A binder for the type II toxin-antitoxin system RelE/ParE family toxin from Nocardia faces a mixed chemical problem. The site combines an N-terminal loop and strand, whose backbone offers hydrogen-bonding partners, with helices bearing both hydrophobic and charged side chains. A nanobody must cover the oily groups without leaving polar ones buried and unpaired.

Target sequence: MRDTTAAKLVQFVGRPLDELRDFPAEAKDEAGHHIYLAQLGDTPPGSKAMPDIGRGVREIRIAENDGWFRVLYIAELKGRVWVLHCFQKKSNQIPKTAKDMGIKRYKLAVDEAKEL

Starting nanobody: QVKLEESGGGSVQTGGSLRLTCAASGRTSNIKAMGWFRQAPGKEREFVSGISLRGELAGYADSVKGRFTISRDNAKNTVDLQMNSLKPEDTAIYYCAAELLPVLSESADAYDYWGQGTQVTVSS

Folding the sequences together gives this model.
Amino acid sequence: MRDTTAAKLVQFVGRPLDELRDFPAEAKDEAGHHIYLAQLGDTPPGSKAMPDIGRGVREIRIAENDGWFRVLYIAELKGRVWVLHCFQKKSNQIPKTAKDMGIKRYKLAVDEAKEL
Amino acid sequence: QVKLEESGGGSVQTGGSLRLTCAASGRTSNIKAMGWFRQAPGKEREFVSGISLRGELAGYADSVKGRFTISRDNAKNTVDLQMNSLKPEDTAIYYCAAELLPVLSESADAYDYWGQGTQVTVSS
Repeated sequence: MRDTTAAKLVQFVGRPLDELRDFPAEAKDEAGHHIYLAQLGDTPPGSKAMPDIGRGVREIRIAENDGWFRVLYIAELKGRVWVLHCFQKKSNQIPKTAKDMGIKRYKLAVDEAKEL
Repeated sequence: QVKLEESGGGSVQTGGSLRLTCAASGRTSNIKAMGWFRQAPGKEREFVSGISLRGELAGYADSVKGRFTISRDNAKNTVDLQMNSLKPEDTAIYYCAAELLPVLSESADAYDYWGQGTQVTVSS
């Protein structure tokens, strides 16, 4: 019988929990799997570093049903994975609004981490 | 609809042990993680421990690491919390919770179903 593996817990900063819940079912399940890998300390396949948003920030990238879905997160801060923003990408570039939201919530996550 | 039923609560002296069990019934196929929260009088509900039902990953609040162990029975949709080396500050109502998202979150907002709670009292 295998021992249960200890994982980093997830924190949602602001409203990305609601944003993730709004993903279509297949995108939501795939996003959850990638977040699960991050909780293990692994780098989700196909993810991209996002240093413009903040230190340790990465972008999970999901293609489902002609849609492009993204999750911005901090891979490691105070022993947690911090989910910042979940959104659908409608063009070749990250929307300015999504990048700005990521930056805003990155700053909130750093502040919240000080209380841990 | 999912129902969660806790059992195993009670009173114990400092240094003692208790084992809590949570049984899930109803439409349980969508449950992706289960966990335990606790609430002491006058305090906010706080995460204790959780376990992913996909990969058997466990997470623990810093205050219980090394003392509490979460485990599950794959066949029965039950989750146990073994609580060792209990302290008076562990006194609280313990709630089982179930999550439909496939993540292991410490935020109560992520949990979609809740049990009624079971009292754990640790005397000095």

Residues are numbered sequentially along each chain, not by an antibody scheme. All structures and effects described here were computed, not measured by experiment.

At the start, the binder's CDR2 loop lay along the target's N-terminal loop, while CDR3 paired with the target strand at Val10 and reached the helices. Each round was built on, and compared with, the best design so far, called the baseline.

## Round 1

For I51R/S52L, the predicted binding verdict was neutral, and the baseline stood. In CDR2, Ile51 had rested against target Thr4, whereas arginine found no steady partner. Leu52 packed against target Tyr36, which serine had only grazed. The hydrophobic gain and loss may have cancelled.

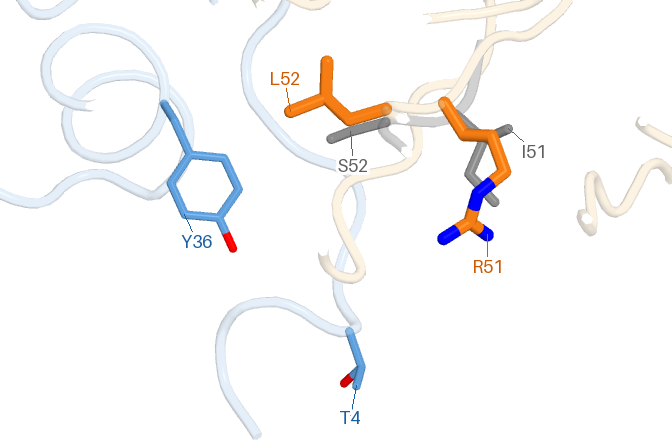
I51R/S52L beside target Thr4 and Tyr36, with old side chains in gray, new ones in orange and target residues in blue. These views use one predicted model apiece and draw its polar contacts as dashes; the text counts only contacts that most of the models share.

## Round 2

E56Y/A58N was predicted to weaken binding and was discarded. Tyr56 lost the backbone hydrogen bond that glutamate had made with target Thr5. Asn58 kept its backbone bonds to target Thr5 and Ala7 but lost alanine's packing on Thr4. A looser hold on the N-terminal loop was a plausible cause.

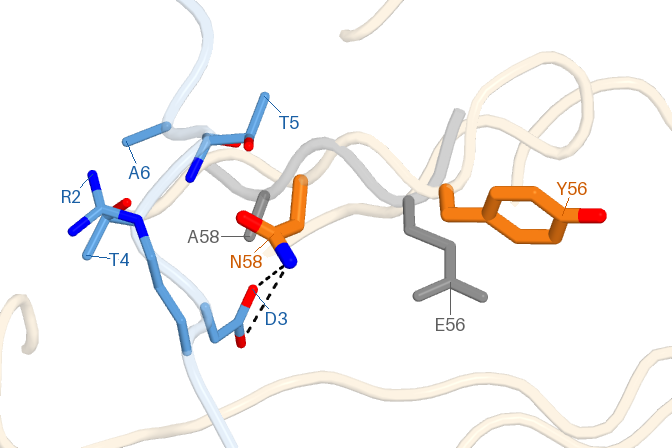
E56Y/A58N beside target residues Arg2 through Ala6.

## Round 3

The computed verdict on G59Y/V103I was a large loss, and the pair was dropped. Gly59 in CDR2 had lain just within reach of target Ala7 and Leu9, and Val103 in CDR3 had packed against target Phe12 and Ile35. The variant could not be placed reliably on the target, so crowding by either larger side chain remained a conjecture.

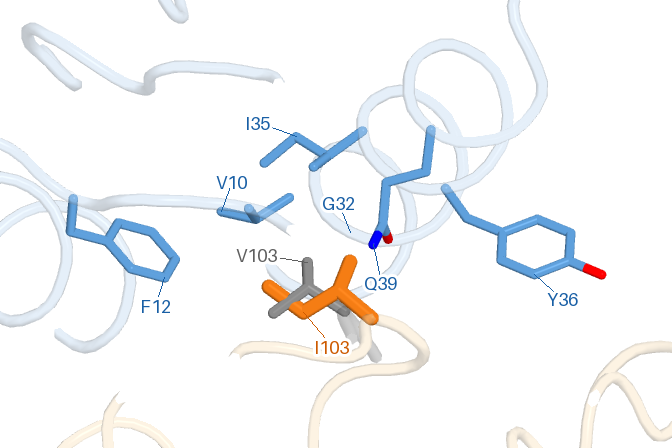
V103I among target Val10, Phe12, Gly32, Ile35, Tyr36 and Gln39.

## Round 4

The L57P/L101M variant was predicted to bind about as well as the baseline, which was retained. Pro57 traded leucine's packing on target Thr5, Ala7 and Tyr36 for Thr4 and Ala6, kept Leu40, and made a backbone hydrogen bond to Tyr36. In CDR3, Met101 kept target Leu20 and Lys28 but lost Arg21. These nonpolar replacements seemed to redistribute contact without improving it.

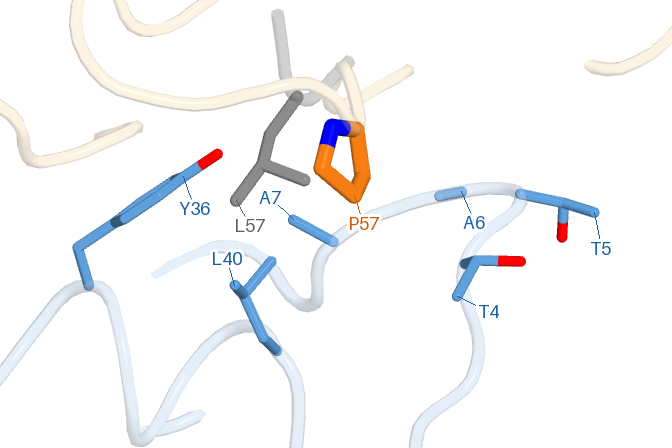
L57P beside target Thr4 through Ala7, Tyr36 and Leu40.

## Round 5

With D109G/D112Y applied, contact with the target was expected to weaken, so neither was kept. Gly109 preserved a backbone hydrogen bond to target Arg21, but Tyr112 lost aspartate's salt bridge to that arginine and made no lasting contact in its place. Binder Leu101 also left Arg21. Leaving this charged residue less engaged may have contributed.

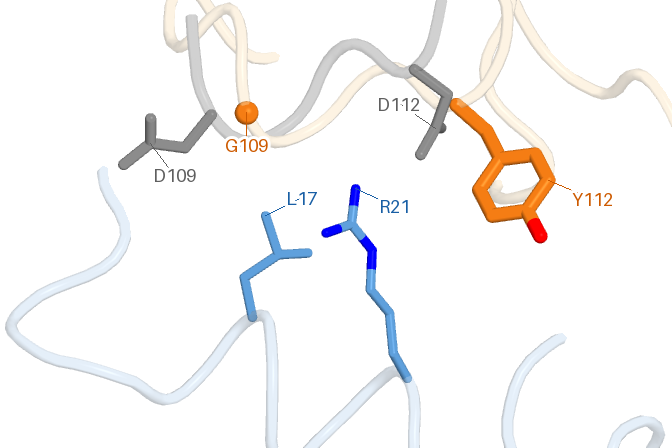
D109G/D112Y near target Leu17 and Arg21.

## Round 6

According to the prediction, S107N/D109E bound better and became the baseline. Asn107 kept serine's hydrogen bond to target Gln11, added one to the backbone of Phe12, and packed against that residue. Glu109 simply maintained the backbone bond to target Arg21. The longer reach of asparagine's amide, which can both donate and accept hydrogen bonds, was the likelier explanation, although the substitutions were not separated.

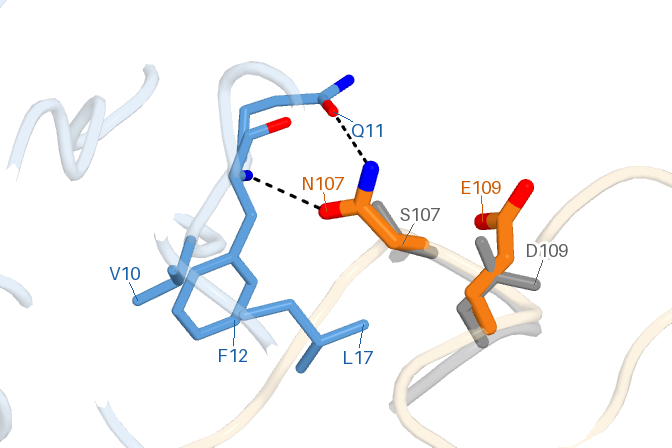
S107N/D109E beside target Val10, Gln11, Phe12 and Leu17.

## Round 7

For S105T/N107E, the predicted verdict was strongly unfavorable, and the baseline stayed. Thr105 packed against target Val10 and Phe12, which serine had only brushed, and hydrogen-bonded to the Val10 backbone. Glu107 still touched target Gln11 and Phe12 but lost the hydrogen bond to Gln11. Binder Glu106 also lost its backbone bond to target Val10, suggesting that the new contacts came at the expense of strand pairing.

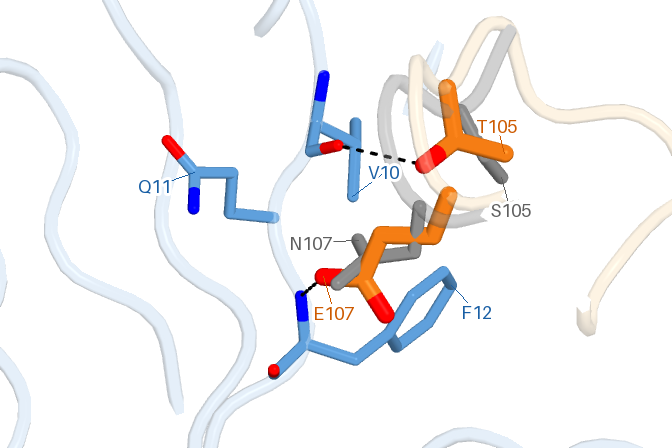
S105T/N107E along target Val10, Gln11 and Phe12.

## Round 8

E56P/N107S weakened predicted binding and was set aside. Pro56 preserved glutamate's packing on target Thr4 and backbone bond to Thr5. Ser107 still bonded to target Gln11 but gave up both the packing and the hydrogen bond at Phe12. This supported the inference that asparagine had helped in round 6.

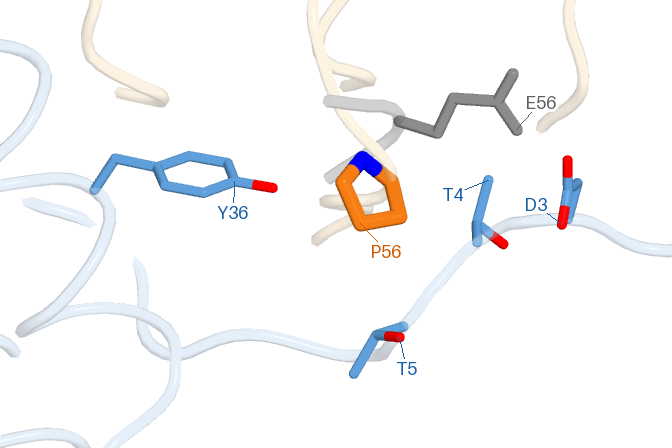
E56P near target Asp3, Thr4, Thr5 and Tyr36.

## Round 9

The computed verdict on L57G/A58T was a gain, and both were carried forward. Gly57 surrendered leucine's packing on target Ala7, Tyr36, Gln39 and Leu40, but its backbone hydrogen-bonded to Tyr36. Thr58 kept the backbone bonds to target Thr5 and Ala7 and added packing on Thr4. Binder Ser52 and Glu56 also engaged Tyr36, and binder Lys32 formed a salt bridge with target Asp29. Glycine's flexibility may have let CDR2 settle closer, while branched threonine suited an extended backbone.

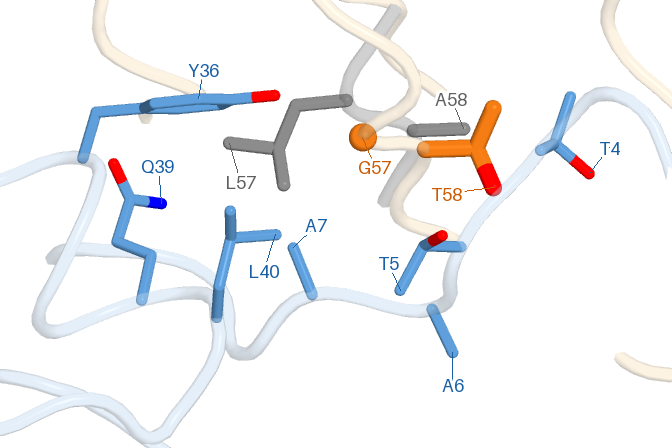
L57G/A58T beside target Thr4 through Ala7, Tyr36, Gln39 and Leu40.

## Round 10

The V103Y/S105Y variant was predicted to bind far less avidly and was rejected. Tyr103 reached target Leu20 and Tyr36 but abandoned Val10 and Ile35. Tyr105 covered target Val10, Phe12 and Leu17, where serine had made little contact. Meanwhile, binder Glu106 and Asn107 lost hydrogen bonds to the target strand's backbone. The rings probably demanded more room than the paired strands allowed.

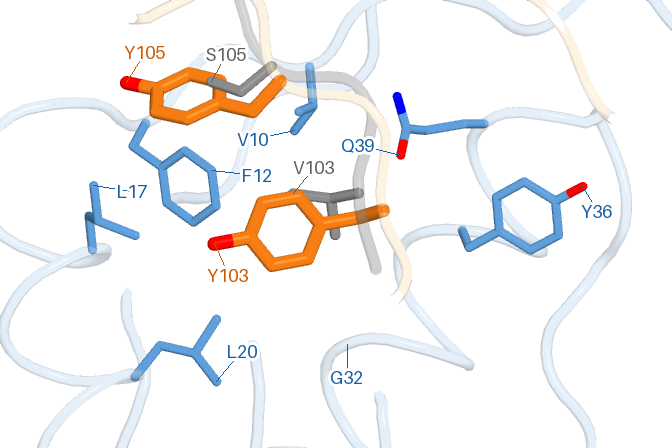
V103Y/S105Y among target Val10, Phe12, Leu17, Leu20, Gly32, Tyr36 and Gln39.

## Round 11

With G55T/S105T applied, binding was expected to weaken sharply, leaving the baseline in place. Thr55 packed against and hydrogen-bonded to target Tyr36, which glycine had scarcely met, and Thr105 repeated its contacts from round 7. However, binder Lys32 and Arg54 lost their salt bridges to target Asp29, and binder Glu56 lost its bond to target Thr5. Threonine at 105 had now accompanied two large losses, making it a suspect, though it was never tested alone.

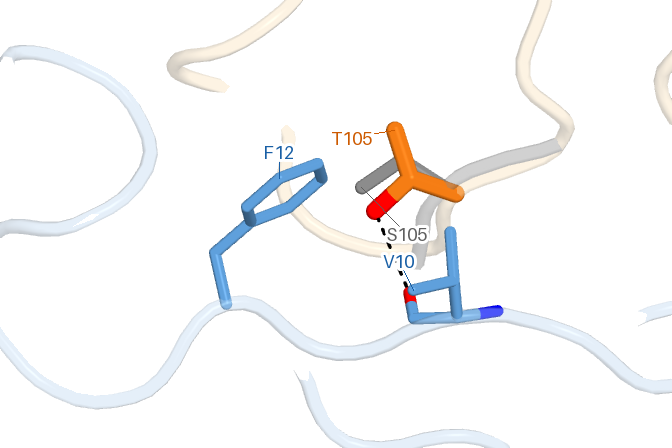
S105T against target Val10 and Phe12.

## Round 12

According to the prediction, L104V/E106V bound better and became the baseline. Val104 retained leucine's backbone bonds to target Val10 and Gln39. Val106 lost glutamate's hydrogen bond to target Gln11 and salt bridge to Arg80, yet kept the packing on Leu9 and Gln11 and the backbone bond to Val10. Binder Arg54 also engaged target His33. Valine favors strand geometry, which may have outweighed the lost polar contacts, since exposed salt bridges often contribute little.

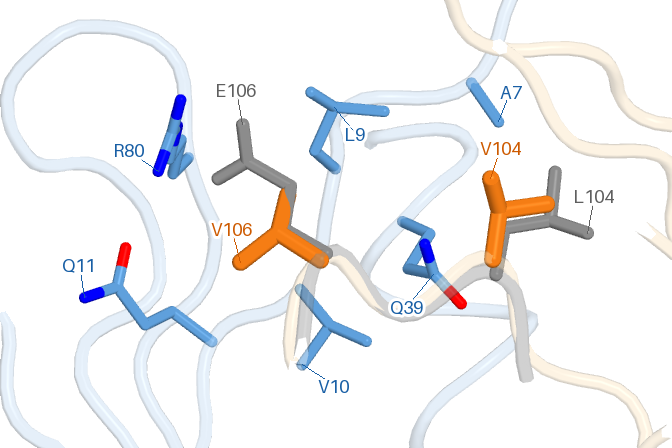
L104V/E106V beside target Ala7, Leu9, Val10, Gln11, Gln39 and Arg80.

## Round 13

For G55L/E56P, the predicted verdict was neutral, and neither was adopted. Leu55 added packing on target Tyr36. Pro56 exchanged the backbone bond to target Thr5 for packing there and a backbone bond to Tyr36. Binder Arg54 lost its polar links to target Asp29 and His33, which may have offset these additions.

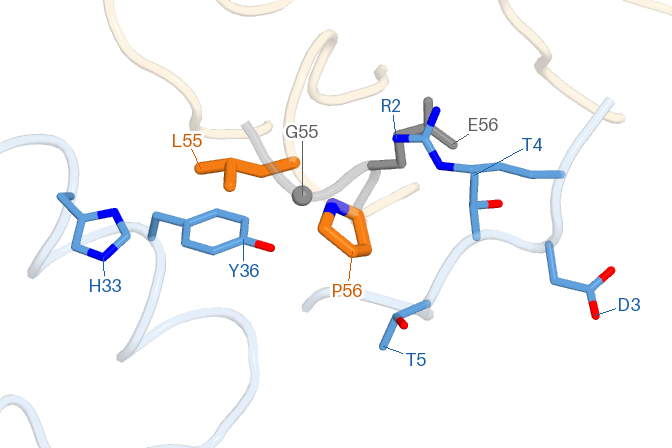
G55L/E56P near target Arg2 through Thr5, His33 and Tyr36.

## Round 14

S52T/G55L left predicted binding essentially unchanged, so the baseline held. Thr52 packed on target Tyr36 as serine had, and Leu55 again joined it. The binder lost its salt bridges to target Asp29 and its hydrogen bond to His33. As before, covering the aromatic ring seemed to trade against neighboring polar contacts.

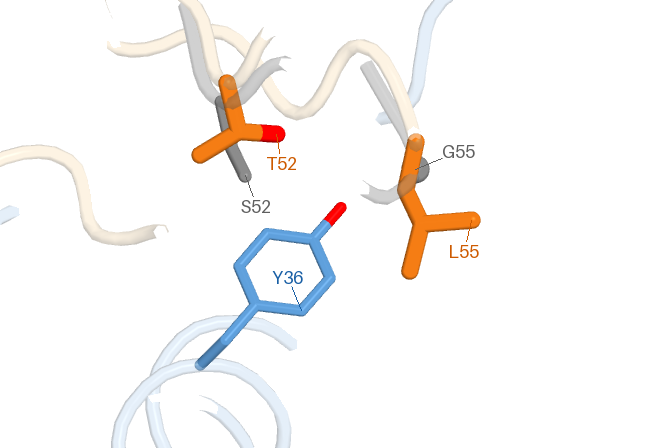
S52T/G55L against target Tyr36.

## Round 15

The computed verdict on E56M/V106N was a loss, and the pair was discarded. Met56 kept the backbone bond to target Thr5 and added packing on Thr4. Asn106 hydrogen-bonded to target Gln11 but lost valine's packing on Leu9 and backbone bond to Val10, while binder Asn107 came away from target Phe12. Asparagine, a poor strand former, may have loosened this segment.

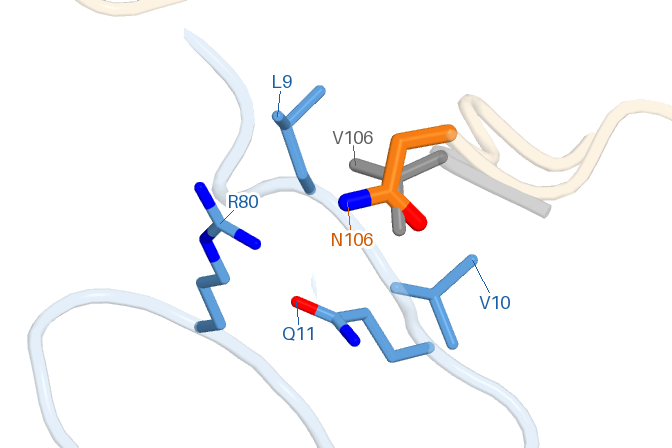
V106N beside target Leu9, Val10, Gln11 and Arg80.

## Round 16

The G57P/N107L variant was predicted to bind far less avidly and was dropped. Pro57 replaced glycine's backbone bond to target Tyr36 with packing on Tyr36 and Leu40, and binder Glu56 lost its bond to target Thr5. Leu107 still touched target Phe12, but its hydrocarbon side chain could not hydrogen-bond to the backbone there. Either change could have been costly, although proline at 57 had been tolerated in round 4's different setting.

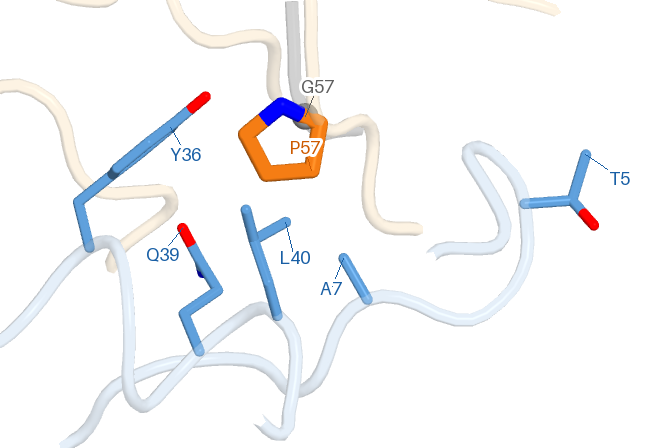
G57P near target Thr5, Ala7, Tyr36, Gln39 and Leu40.

## Round 17

With V103T/V104I applied, binding was expected to remain about the same, and the baseline was kept. Thr103 stayed on target Ile35 but exchanged Val10 and Tyr36 for Gly32. Ile104 preserved the backbone bonds to target Val10 and Gln39. Both replacements branch at the beta carbon, as valine does, which probably conserved the loop's shape.

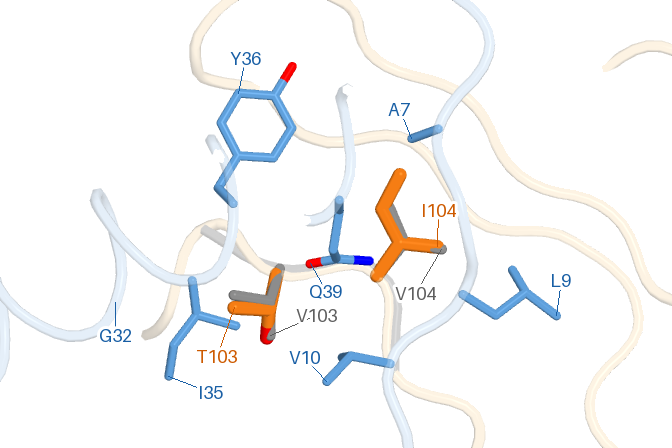
V103T/V104I among target Ala7, Leu9, Val10, Gly32, Ile35, Tyr36 and Gln39.

## Round 18

According to the prediction, E56S/D112W bound about as well as the baseline, which remained. Ser56 kept the backbone bond to target Thr5 and touched Thr4. Trp112 replaced the salt bridge to target Arg21 with packing against it. An indole can interact favorably with arginine, so it may have compensated where tyrosine, in round 5, had found no steady contact.

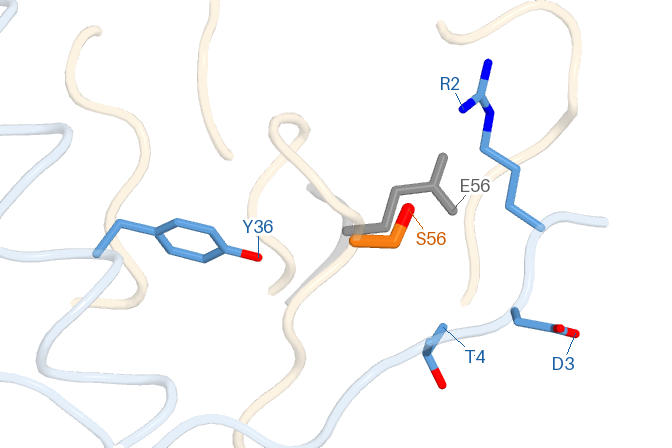
E56S near target Arg2, Asp3, Thr4 and Tyr36.

## The final design and what the target wants

The best design came from round 12 and carried L57G/A58T/L104V/E106V/S107N/D109E. It was predicted to bind far better than the start, with a confidently modelled interface.

Final nanobody: QVKLEESGGGSVQTGGSLRLTCAASGRTSNIKAMGWFRQAPGKEREFVSGISLRGEGTGYADSVKGRFTISRDNAKNTVDLQMNSLKPEDTAIYYCAAELLPVVSVNAEAYDYWGQGTQVTVSS

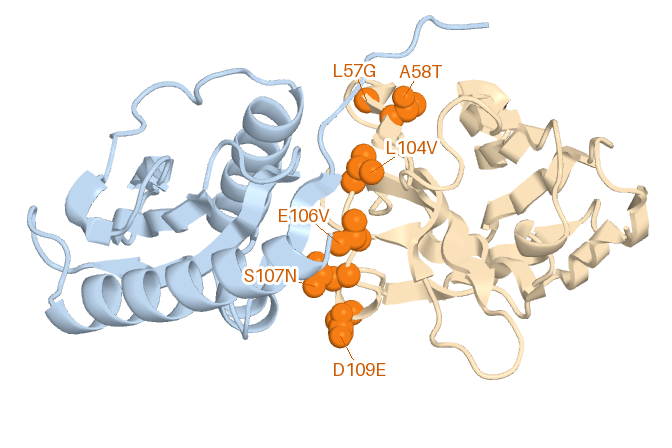
The final complex, with the target in pale blue, the binder in pale orange and side chains that differ from the start as orange spheres.

Because substitutions came in pairs, preferences at single positions remain inferences. The predictions favored a binder that paired with the target's backbone in two places. In CDR3, positions 104 and 106 bonded to target Val10, with valine or isoleucine suiting 104 and valine suiting 106. Asparagine at 107 extended the grip to target Phe12. In CDR2, positions 56 and 58 held target Thr5 and Ala7, with glycine at 57 and threonine at 58 the favored combination.

Around this core, the models favored a compact valine or threonine at binder position 103 against target Ile35, and retained nonpolar Phe47, Leu101 and Ala110 against target Leu9, Leu20 and Leu17, respectively. Binder Lys32 and Arg54 complemented target Asp29, while target Arg21 accepted aspartate or tryptophan at binder position 112.

The predictions argued against enlarging binder Ser105, replacing Asn107, or introducing the tyrosines tried at 56, 59, 103 and 112. Extra packing on target Tyr36 from position 55 brought no net benefit. Added side-chain contact was generally a poor exchange when it disturbed hydrogen bonds to the target's backbone.